Scientist: The target is a bacterial DUF86 domain-containing protein, or possibly one domain of it, and the binder is a nanobody.

Target sequence: MIDRELVTRKMVLIAADLSTLEAVARKDRASYLASPTDELVAERLLERMIGRMIDINFHVITEAGQPPPADYYESFIRLSRLGALDHEFATRIAGCAGLRNRIVHEYDEIDPARVHEALQSAVEDIPAYLRRINEYLGQAPG

Starting nanobody: DVQLQASGGGSVQAGGSLRLSCVASQNISSHSIFGWYRQVPGSQRERVALILNTVSDYAGSVEGRFTISRDNAKNSIYLQMNNLKPEDSAVYYCRAFPTPPYWGQGTQVTVSS

Structure prediction before any mutation:
């Protein structure tokens, strides 16, 4: 059974970072690449926000009686099979899991230009993810 | 697009209270996250409070003094501000997610020492 309060609290914390993410995303590529501070902020925000989304995914999947996903990418795809996300959206947002893994584990391989590009998608996809999860919680027993 | 109109600002002495209101131009989904933000000239807009369903989050500088609430029947979000300090002086804005931010003019709060 899904812990609705736990999931809702994680969603509010993801939302708390959105305005800072949006401010960094509004900087053009050249300004972003010239700013080590913006690069660090963006990477930390994405790591934290995507990590919380992955935590939500694992909780929902496990409470549906399924084994844990094999990886973070699959965790988003599994949500589409449960009806929490549509398949096209799940496939699109699942790509952020790979970025988060690189930020956490592969620091020397991070390309700041790719991070800035990911910010452009994230400012639309993360709020959409939050809305879809909240709608799903309204349908599920708990 | 949904437009949110903030009101209820004004001038008050330090230690006073104000209640801000935010009314949407269209019906807002009960699944939206709502927030209050504030900005002083020359600074970035900062988060003050967020609410989703019954769960809220506050900036540390206002925790214990400010309360965010929502009234779905009135399509409104409120910010109750108690024990106001001069550093709370700012233009206050409200926002709903995932709607792209349209900040509008906001409502001015001025706290005198």
């Amino acid at each position: 059974m899904i812990d609705r309060e736990l999931v809702t609290r994680k969603m509010v914390l993801i939302a708390a970072d959105l305005s800072t993410l949006e401010a960094v995303a509004r900087k053009d590529r050249a300004s972003y690449l010239a700013s080590p501070t913006d690069e660090l902020v963006a990477e930390r925000l994405l790591e934290r926000m995507i990590g919380r989304m992955i935590d939500i995914n694992f909780h929902v999947i496990t409470e549906a009686g399924q084994p844990p996903p094999a990886d973070y990418y699959e965790s988003f795809i599994r949500l589409s099979r449960l009806g929490a996300l549509d398949h096209e959206f799940a496939t699109r947002i699942a790509g952020c899991a790979g970025l988060r893994n690189r930020i956490v584990h592969e620091y020397d391989e991070i390309d700041p230009a790719r991070v800035h590009e990911a910010l452009q998608s994230a400012v639309e996809d993360i709020p959409a993810y939050l809305r879809r999860i909240n709608e799903y919680l309204g349908q599920a027993p708990g | 697009d949904v437009q949110l109109q903030a009101s209820g600002g004004g001038s008050v002495q330090a230690g006073g209270s104000l209640r801000l209101s935010c009314v949407a131009s269209q019906n807002i989904s009960s699944h939206s996250i709502f927030g209050w933000y504030r900005q002083v000239p020359g600074s970035q807009r900062e988060r003050v409070a967020l609410i989703l369903n019954t769960v809220s989050d506050y900036a540390g500088s206002v925790e214990g003094r400010f309360t965010i609430s929502r009234d779905n029947a009135k399509n409104s979000i409120y910010l109750q501000m108690n024990n106001l300090k001069p550093e709370d002086s700012a233009v206050y804005y409200c926002r709903a997610f995932p709607t792209p931010p349209y900040w509008g003019q906001g409502t001015q709060v001025t706290v005198s020492s």

With both numbered sequentially, rather than by an antibody scheme, where is the site?

Colleague: On the target's helices, around Thr8 to Glu22 and Pro127 to Glu135. Every structure and binding outcome here is computed, not measured. The nanobody's CDR2 loop covers a largely nonpolar patch at target Val12, Ala15 and Ala16, CDR1 reaches target Asn134, and CDR3 lies against target Leu18, Glu22, Pro127 and Arg131. Each variant edits the nanobody and is compared with the template, the best design so far.

Scientist: How does Phe34 to Leu in CDR1 fare, with Asn53 to Tyr and Asp57 to Asn in CDR2?

Colleague: It draws level with the template in silico, so nothing is kept. Position 53 trades a hydrogen bond to target Asn134 for packing on Thr8, and binder His31 loses a hydrogen bond to Asn134 too. Position 57 still rests on target Val12, while 34 makes no lasting contact either way.

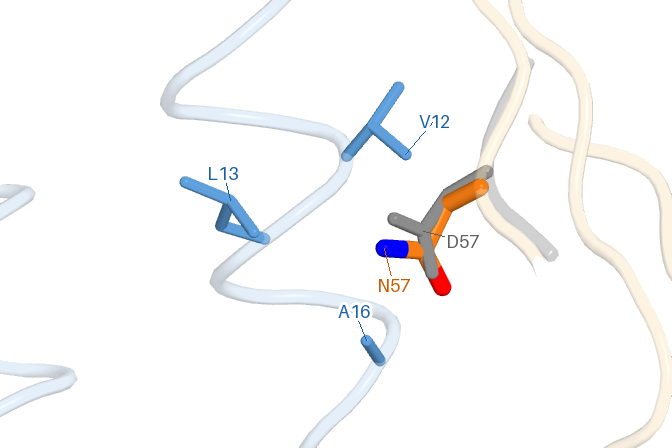
Asp57 to Asn near target Val12, Leu13 and Ala16, with the old side chain gray, the new one orange and target residues blue. Only one of the repeated predictions is pictured each time, with dashes for its possible hydrogen bonds; the description keeps to bonds found in a majority of the models.

Scientist: What about Ile33 to Trp in CDR1, with Phe97 to Gln and Pro98 to Met in CDR3?

Colleague: That variant underperforms badly in silico. Trp33 keeps target Ala15 and swaps Leu130 for Leu18. Gln97 gives up Leu18, and Met98 loses the proline's packing on target Pro127 and Arg131. A looser CDR3 may be the cost.

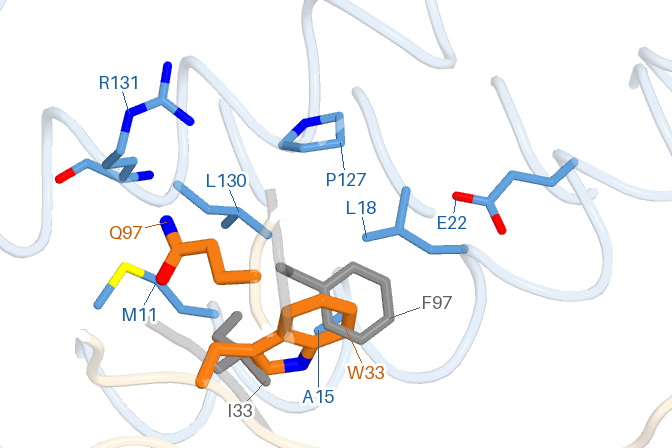
Ile33 to Trp and Phe97 to Gln among target Ala15, Leu18, Pro127, Leu130 and Arg131.

Scientist: And His31 to Tyr in CDR1, with Asn53 to Val and Asp57 to Asn?

Colleague: It underperforms in silico. His31 hydrogen-bonds to target Asn134 and leans on Glu135, whereas Tyr31 holds neither. Val53 has no polar side chain to replace the asparagine's bond to Asn134. Asn57 stays on target Val12, so I suspect the lost bonds.

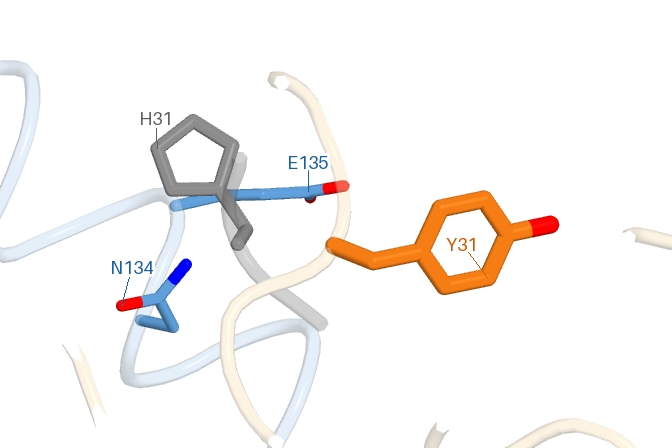
His31 to Tyr beside target Asn134 and Glu135.

Scientist: Take Ser30 to Tyr in CDR1, with Leu50 to Ser and Asp57 to Ile in CDR2.

Colleague: In silico it underperforms by a wide margin, and its placement on the target is uncertain. In the template, Ser30 only grazes target Asn134, Asp57 meets Val12, and Leu50 covers Ala15 and Ala16. A small polar serine would plausibly cover those alanines poorly.

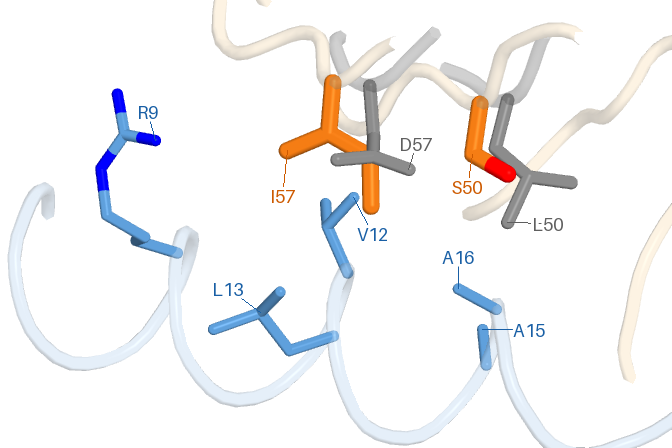
Asp57 to Ile and Leu50 to Ser near target Val12, Ala15 and Ala16.

Scientist: Suppose Asp57 to Asn comes with His31 to Gly and Pro98 to Leu.

Colleague: This variant outperforms in silico and becomes the template. Gly31 sheds the histidine's side-chain contacts but keeps the backbone hydrogen bond to target Asn134. Asn57 remains on target Val12, and Leu98 merely brushes Arg131. Meanwhile binder Leu50 gains Val12 and Phe97 gains Ala15, perhaps reflecting a snugger fit on the nonpolar patch. No single edit can take the credit.

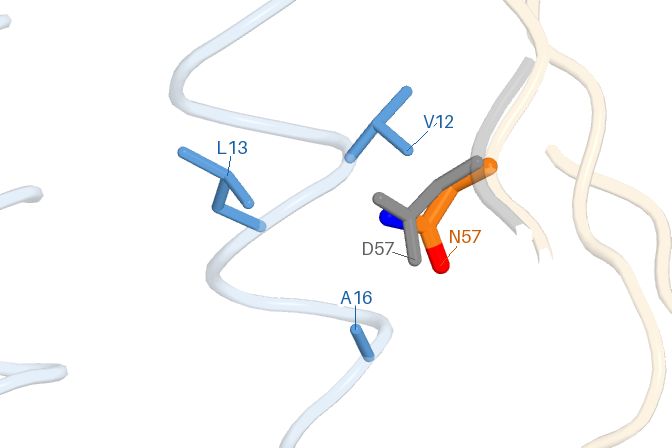
Asp57 to Asn alongside target Val12, Leu13 and Ala16.

Scientist: How about Leu52 to Tyr and Val55 to Leu in CDR2, plus Phe97 to Glu and Thr99 to Val in CDR3?

Colleague: It heavily underperforms in silico, with no dependable binding geometry. The template's Leu52 and Val55 fit against target Thr8 and Val12, where larger side chains may lack room. Glu97 also puts a charge where phenylalanine covers target Ala15 and Leu18. Thr99 has little contact to lose.

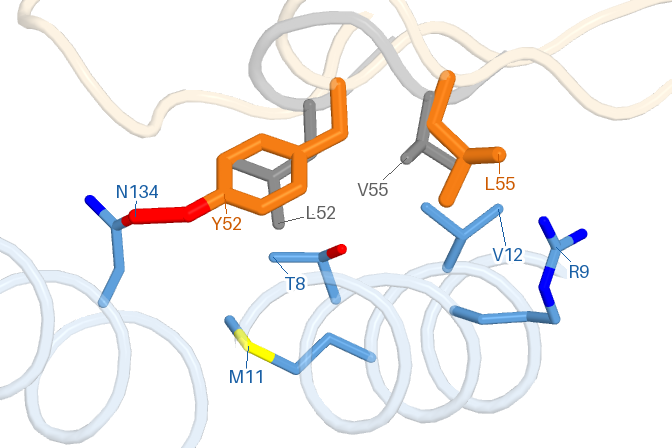
Leu52 to Tyr and Val55 to Leu near target Thr8, Arg9, Met11 and Val12.

Scientist: What happens with Ser32 to Asp in CDR1 and Arg95 to Phe in CDR3?

Colleague: The variant underperforms sharply in silico. Arg95 forms a salt bridge with target Glu22, which uncharged phenylalanine cannot replace, and Phe95 finds no stable partner. Position 32 only shifts from skimming target Asn134 to skimming Arg131, so the broken bridge is the likelier cause.

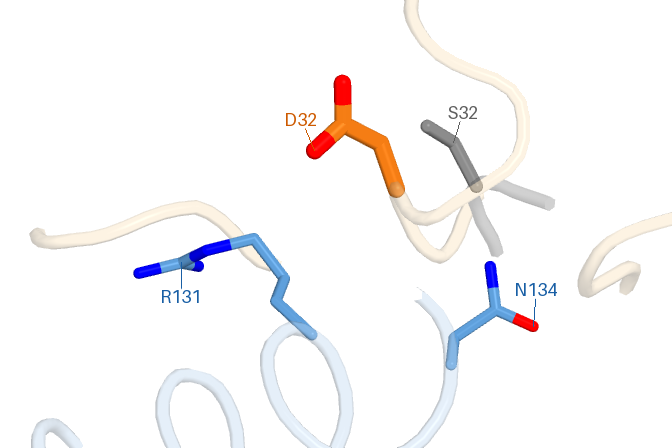
Ser32 to Asp near target Arg131 and Asn134.

Scientist: Consider Asn53 to Tyr with Phe97 to Thr, Thr99 to Ser and Pro101 to Thr in CDR3.

Colleague: Together they outperform the template in silico, and all are carried forward. Where Asn53 now hardly reaches target Asn134, the longer Tyr53 packs against it and hydrogen-bonds. Thr97 leaves target Ala15 and Leu18 for Pro127, Ser99 settles onto Ala128 and Arg131, and Thr101 skims Pro127. Binder Arg47 also gains a hydrogen bond to the backbone of target Ala16. Smaller side chains may let CDR3 sit closer, though the edits aren't separated.

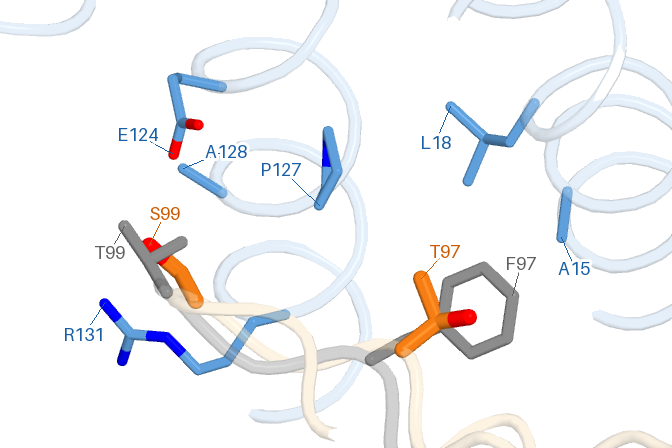
Thr99 to Ser and Phe97 to Thr among target Leu18, Pro127, Ala128 and Arg131.

Scientist: And Leu50 to Pro with Leu52 to Arg?

Colleague: That pair underperforms severely in silico, leaving the complex poorly defined. The two leucines cover target Thr8, Met11, Val12, Ala15 and Ala16. Proline could distort the binder's strand, and arginine would bring a charge onto a mostly greasy surface.

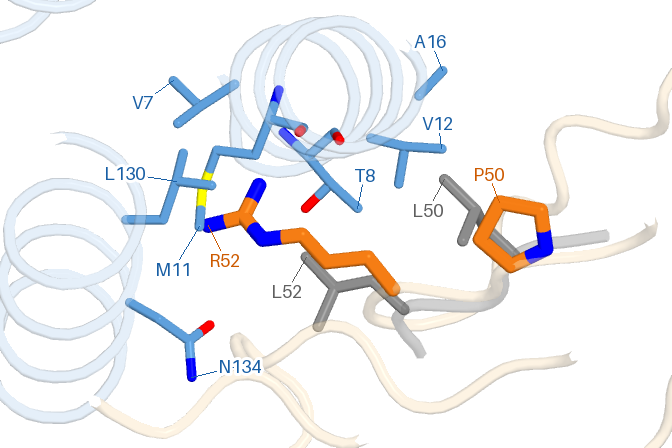
Leu52 to Arg and Leu50 to Pro, overlaid on the template's pose, near target Thr8, Met11, Val12 and Ala16.

Scientist: What of Gly31 to Val, Leu52 to Ile and Ser99 to Asn?

Colleague: In silico the variant greatly underperforms, and it has no trustworthy placement. Valine and isoleucine both branch next to the backbone, which might disturb Gly31's bond to target Asn134 or Leu52's fit against Met11 and Val12. Asn99 also adds bulk where serine meets target Ala128 and Arg131.

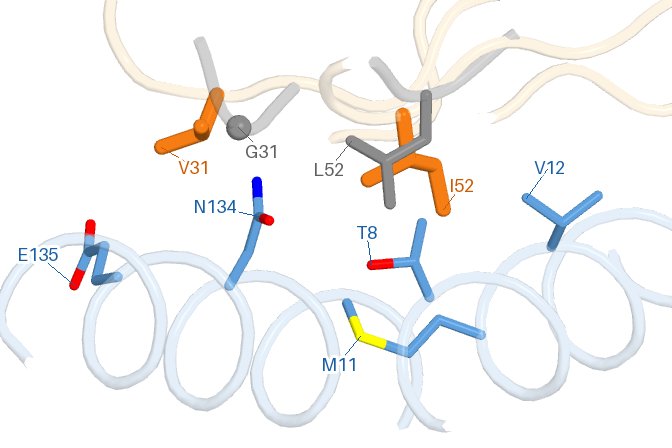
Leu52 to Ile and Gly31 to Val near target Met11, Val12 and Asn134.

Scientist: Take Tyr53 to Arg, Thr97 to Asp, Ser99 to Arg and Thr101 to Ile.

Colleague: They underperform by a long way in silico. Arg53 loses target Asn134 and lands near Arg4, while Asp97 leaves target Pro127 and approaches Glu22. Both pair like charges, which probably repel. Arg99 and Ile101 make only glancing contacts, and the binder's framework Gln44 lets go of target Ala23 and Arg26.

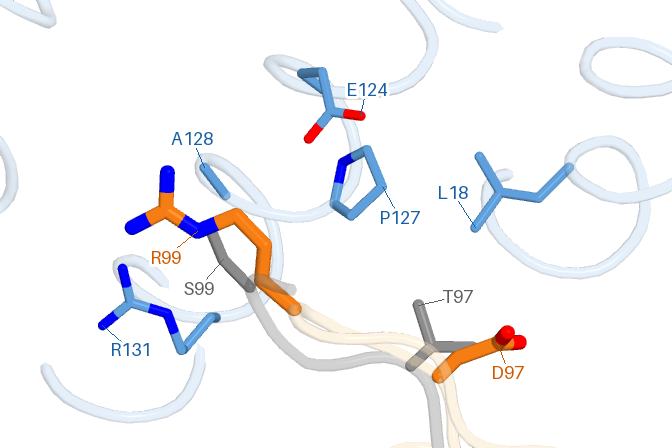
Ser99 to Arg and Thr97 to Asp among target Leu18, Glu124, Pro127, Ala128 and Arg131.

Scientist: How does Ser32 to Asn do with Phe34 to Leu?

Colleague: It outperforms in silico, and both edits enter the template. The contacts don't explain why. Neither new residue holds on to the target, and binder Tyr53 and Ser99 lose packing on target Asn134 and Ala128, respectively. An effect on CDR1's own shape is possible.

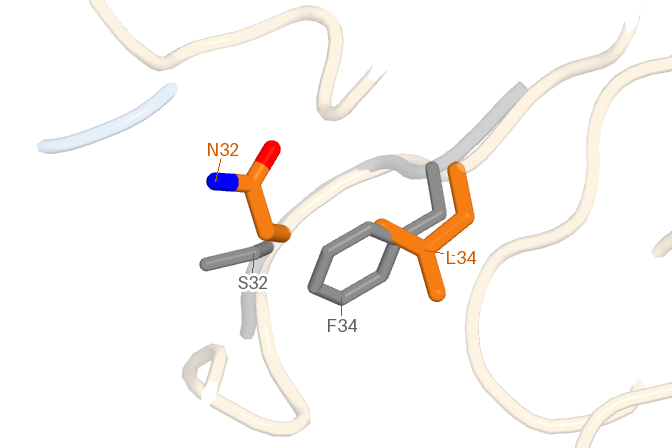
Ser32 to Asn and Phe34 to Leu, with no target residue near enough to draw.

Scientist: What about Ser30 to Asp and Gly31 to Leu, with Leu98 to Ile and Pro100 to Gly in CDR3?

Colleague: The variant markedly underperforms in silico. Leu31 keeps the backbone bond to target Asn134 and adds packing, with Asp30 just brushing that residue. But Leu98, which in this template lies across target Pro127, Leu130 and Arg131, gives way to an isoleucine that scarcely reaches Arg131. Position 100 has no stable contact either way, though glycine may loosen the loop.

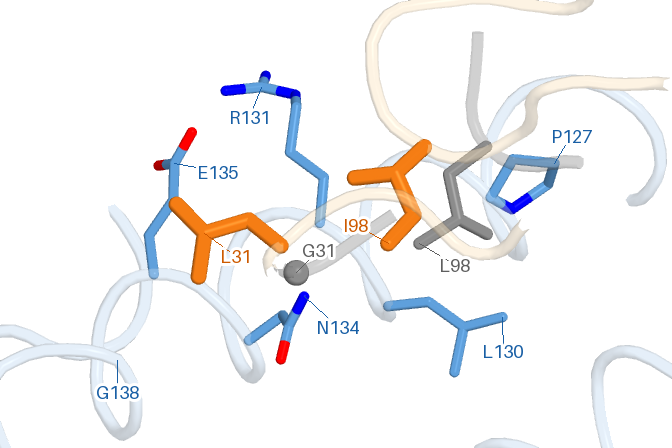
Leu98 to Ile and Gly31 to Leu near target Pro127, Leu130, Arg131 and Asn134.

Scientist: And Ile33 to Val alone?

Colleague: It matches the template in silico, and Ile33 stays. The shorter valine keeps target Ala15 but misses Met11. Binder Leu50 loses target Val12, while Ser99 gains a backbone hydrogen bond to target Arg131, so the changes may cancel.

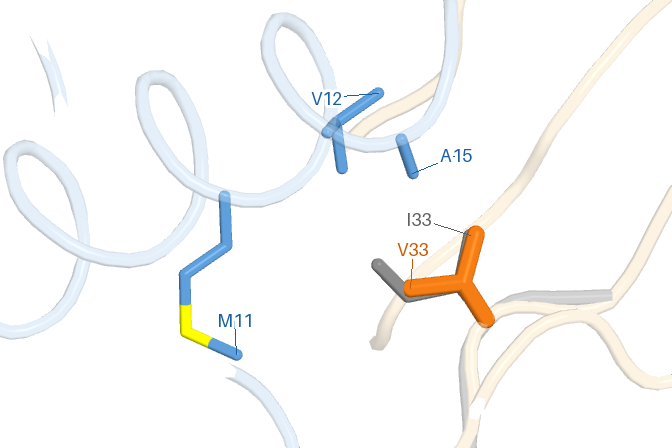
Ile33 to Val beside target Met11, Val12 and Ala15.

Scientist: Consider Val55 to Trp with Asn57 to Val.

Colleague: Those edits strongly underperform in silico, and no convincing arrangement emerges. Val55 nestles among target Thr8, Arg9 and Val12, probably too tight a space for tryptophan. Valine also replaces the polar Asn57 beside Val12, so the blame may be shared.

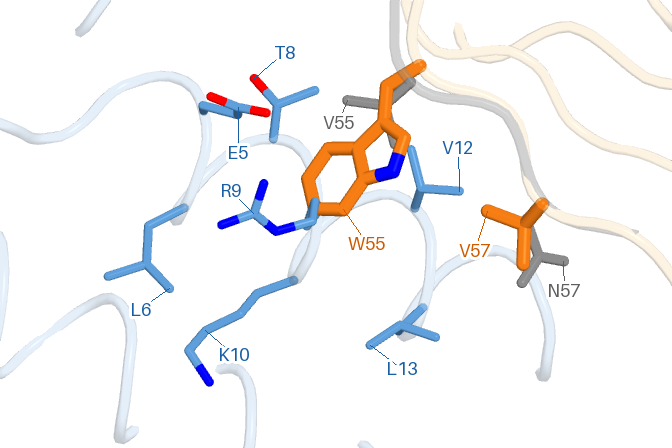
Val55 to Trp and Asn57 to Val, overlaid on the template's pose, near target Thr8, Arg9, Val12 and Leu13.

Scientist: Suppose Gly31 to Leu, Leu98 to Ile and Pro100 to Gly come without the edit at 30.

Colleague: The variant underperforms by a large margin in silico, so Asp30 isn't needed for that loss. The nanobody shifts, Leu31 loses target Asn134, Ile98 only grazes Pro127 and Arg131, and Gly100 stays uninvolved. Framework Gln44 and Arg47 lose their hydrogen bonds to target Arg26 and Ala16.

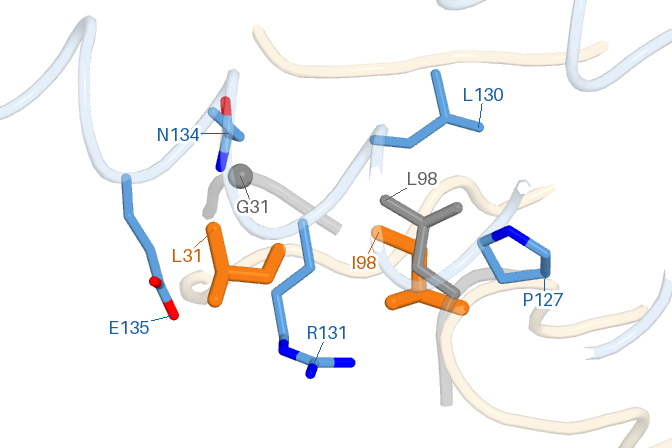
Leu98 to Ile and Gly31 to Leu among target Pro127, Leu130, Arg131 and Asn134.

Scientist: How about Gly31 to Ala, Thr97 to Asp, Leu98 to Ile and Thr101 to Ile?

Colleague: In silico, it substantially underperforms. Ala31 keeps the backbone bond to target Asn134, Asp97 gains a salt bridge with Arg131, and Ile101 picks up Pro127. Yet Ile98 again loses the leucine's packing, and binder Gln44 and Tyr53 lose their hydrogen bonds. Those losses apparently outweigh the new bridge.

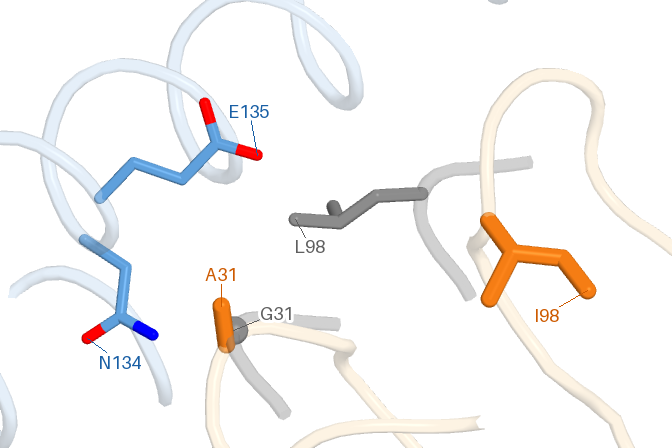
Leu98 to Ile and Gly31 to Ala, with the old binder overlaid on the new pose, and target Asn134 and Glu135 drawn.

Scientist: And Leu98 to Tyr alone?

Colleague: It outperforms in silico and is kept. Tyr98 retains target Leu130 and Arg131 and trades Pro127 for Asn134. Neighboring binder Ser99 takes up Pro127 and Ala128 and gains a backbone hydrogen bond to Arg131. The gain belongs to this edit, presumably because a broad ring covers that helix face better.

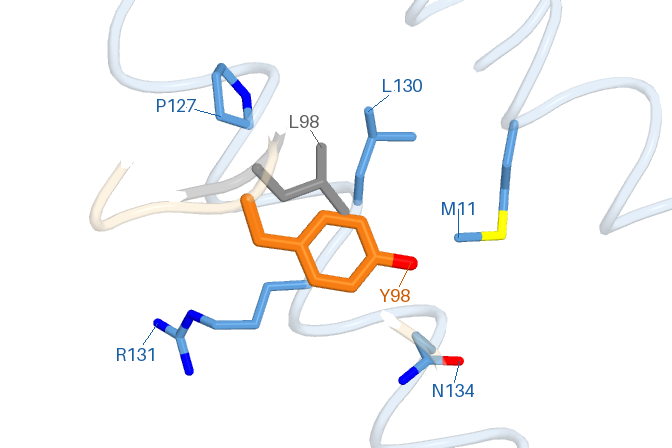
Leu98 to Tyr among target Met11, Pro127, Leu130, Arg131 and Asn134.

Scientist: Which design is best overall?

Colleague: That Tyr98 variant, which far outperforms the starting nanobody in silico and has a confidently predicted interface.

Final sequence: DVQLQASGGGSVQAGGSLRLSCVASQNISSGNILGWYRQVPGSQRERVALILYTVSNYAGSVEGRFTISRDNAKNSIYLQMNNLKPEDSAVYYCRATYSPTYWGQGTQVTVSS

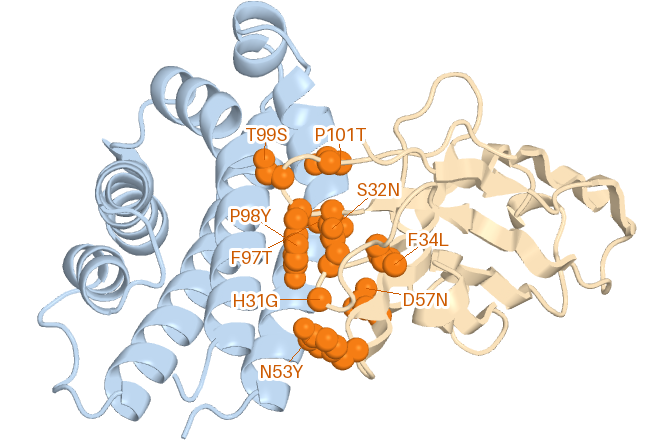
The whole final complex, with the target pale blue, the binder pale orange and side chains that differ from the start as orange spheres.

Scientist: So what does this target want from a binder?

Colleague: The predictions favor moderately sized nonpolar side chains over the target's Thr8 to Ala16 stretch: binder Leu50, Leu52 and Val55, with Ile or Val at 33. Along target Pro127 to Asn134, they favor tyrosine at binder position 98 and a small Ser99, with Gly31's backbone and Tyr53 hydrogen-bonding to Asn134. Binder Arg95 supplies the positive charge for target Glu22, while framework Tyr37, Gln44 and Arg47 meet target Ser19, Arg26 and Ala16.

They disfavor replacing binder Leu50 or Leu52, enlarging Gly31 or Val55, removing Arg95, putting isoleucine at 98, and placing like charges near target Arg4 or Glu22. Those warnings all come from combined edits, so each is an inference.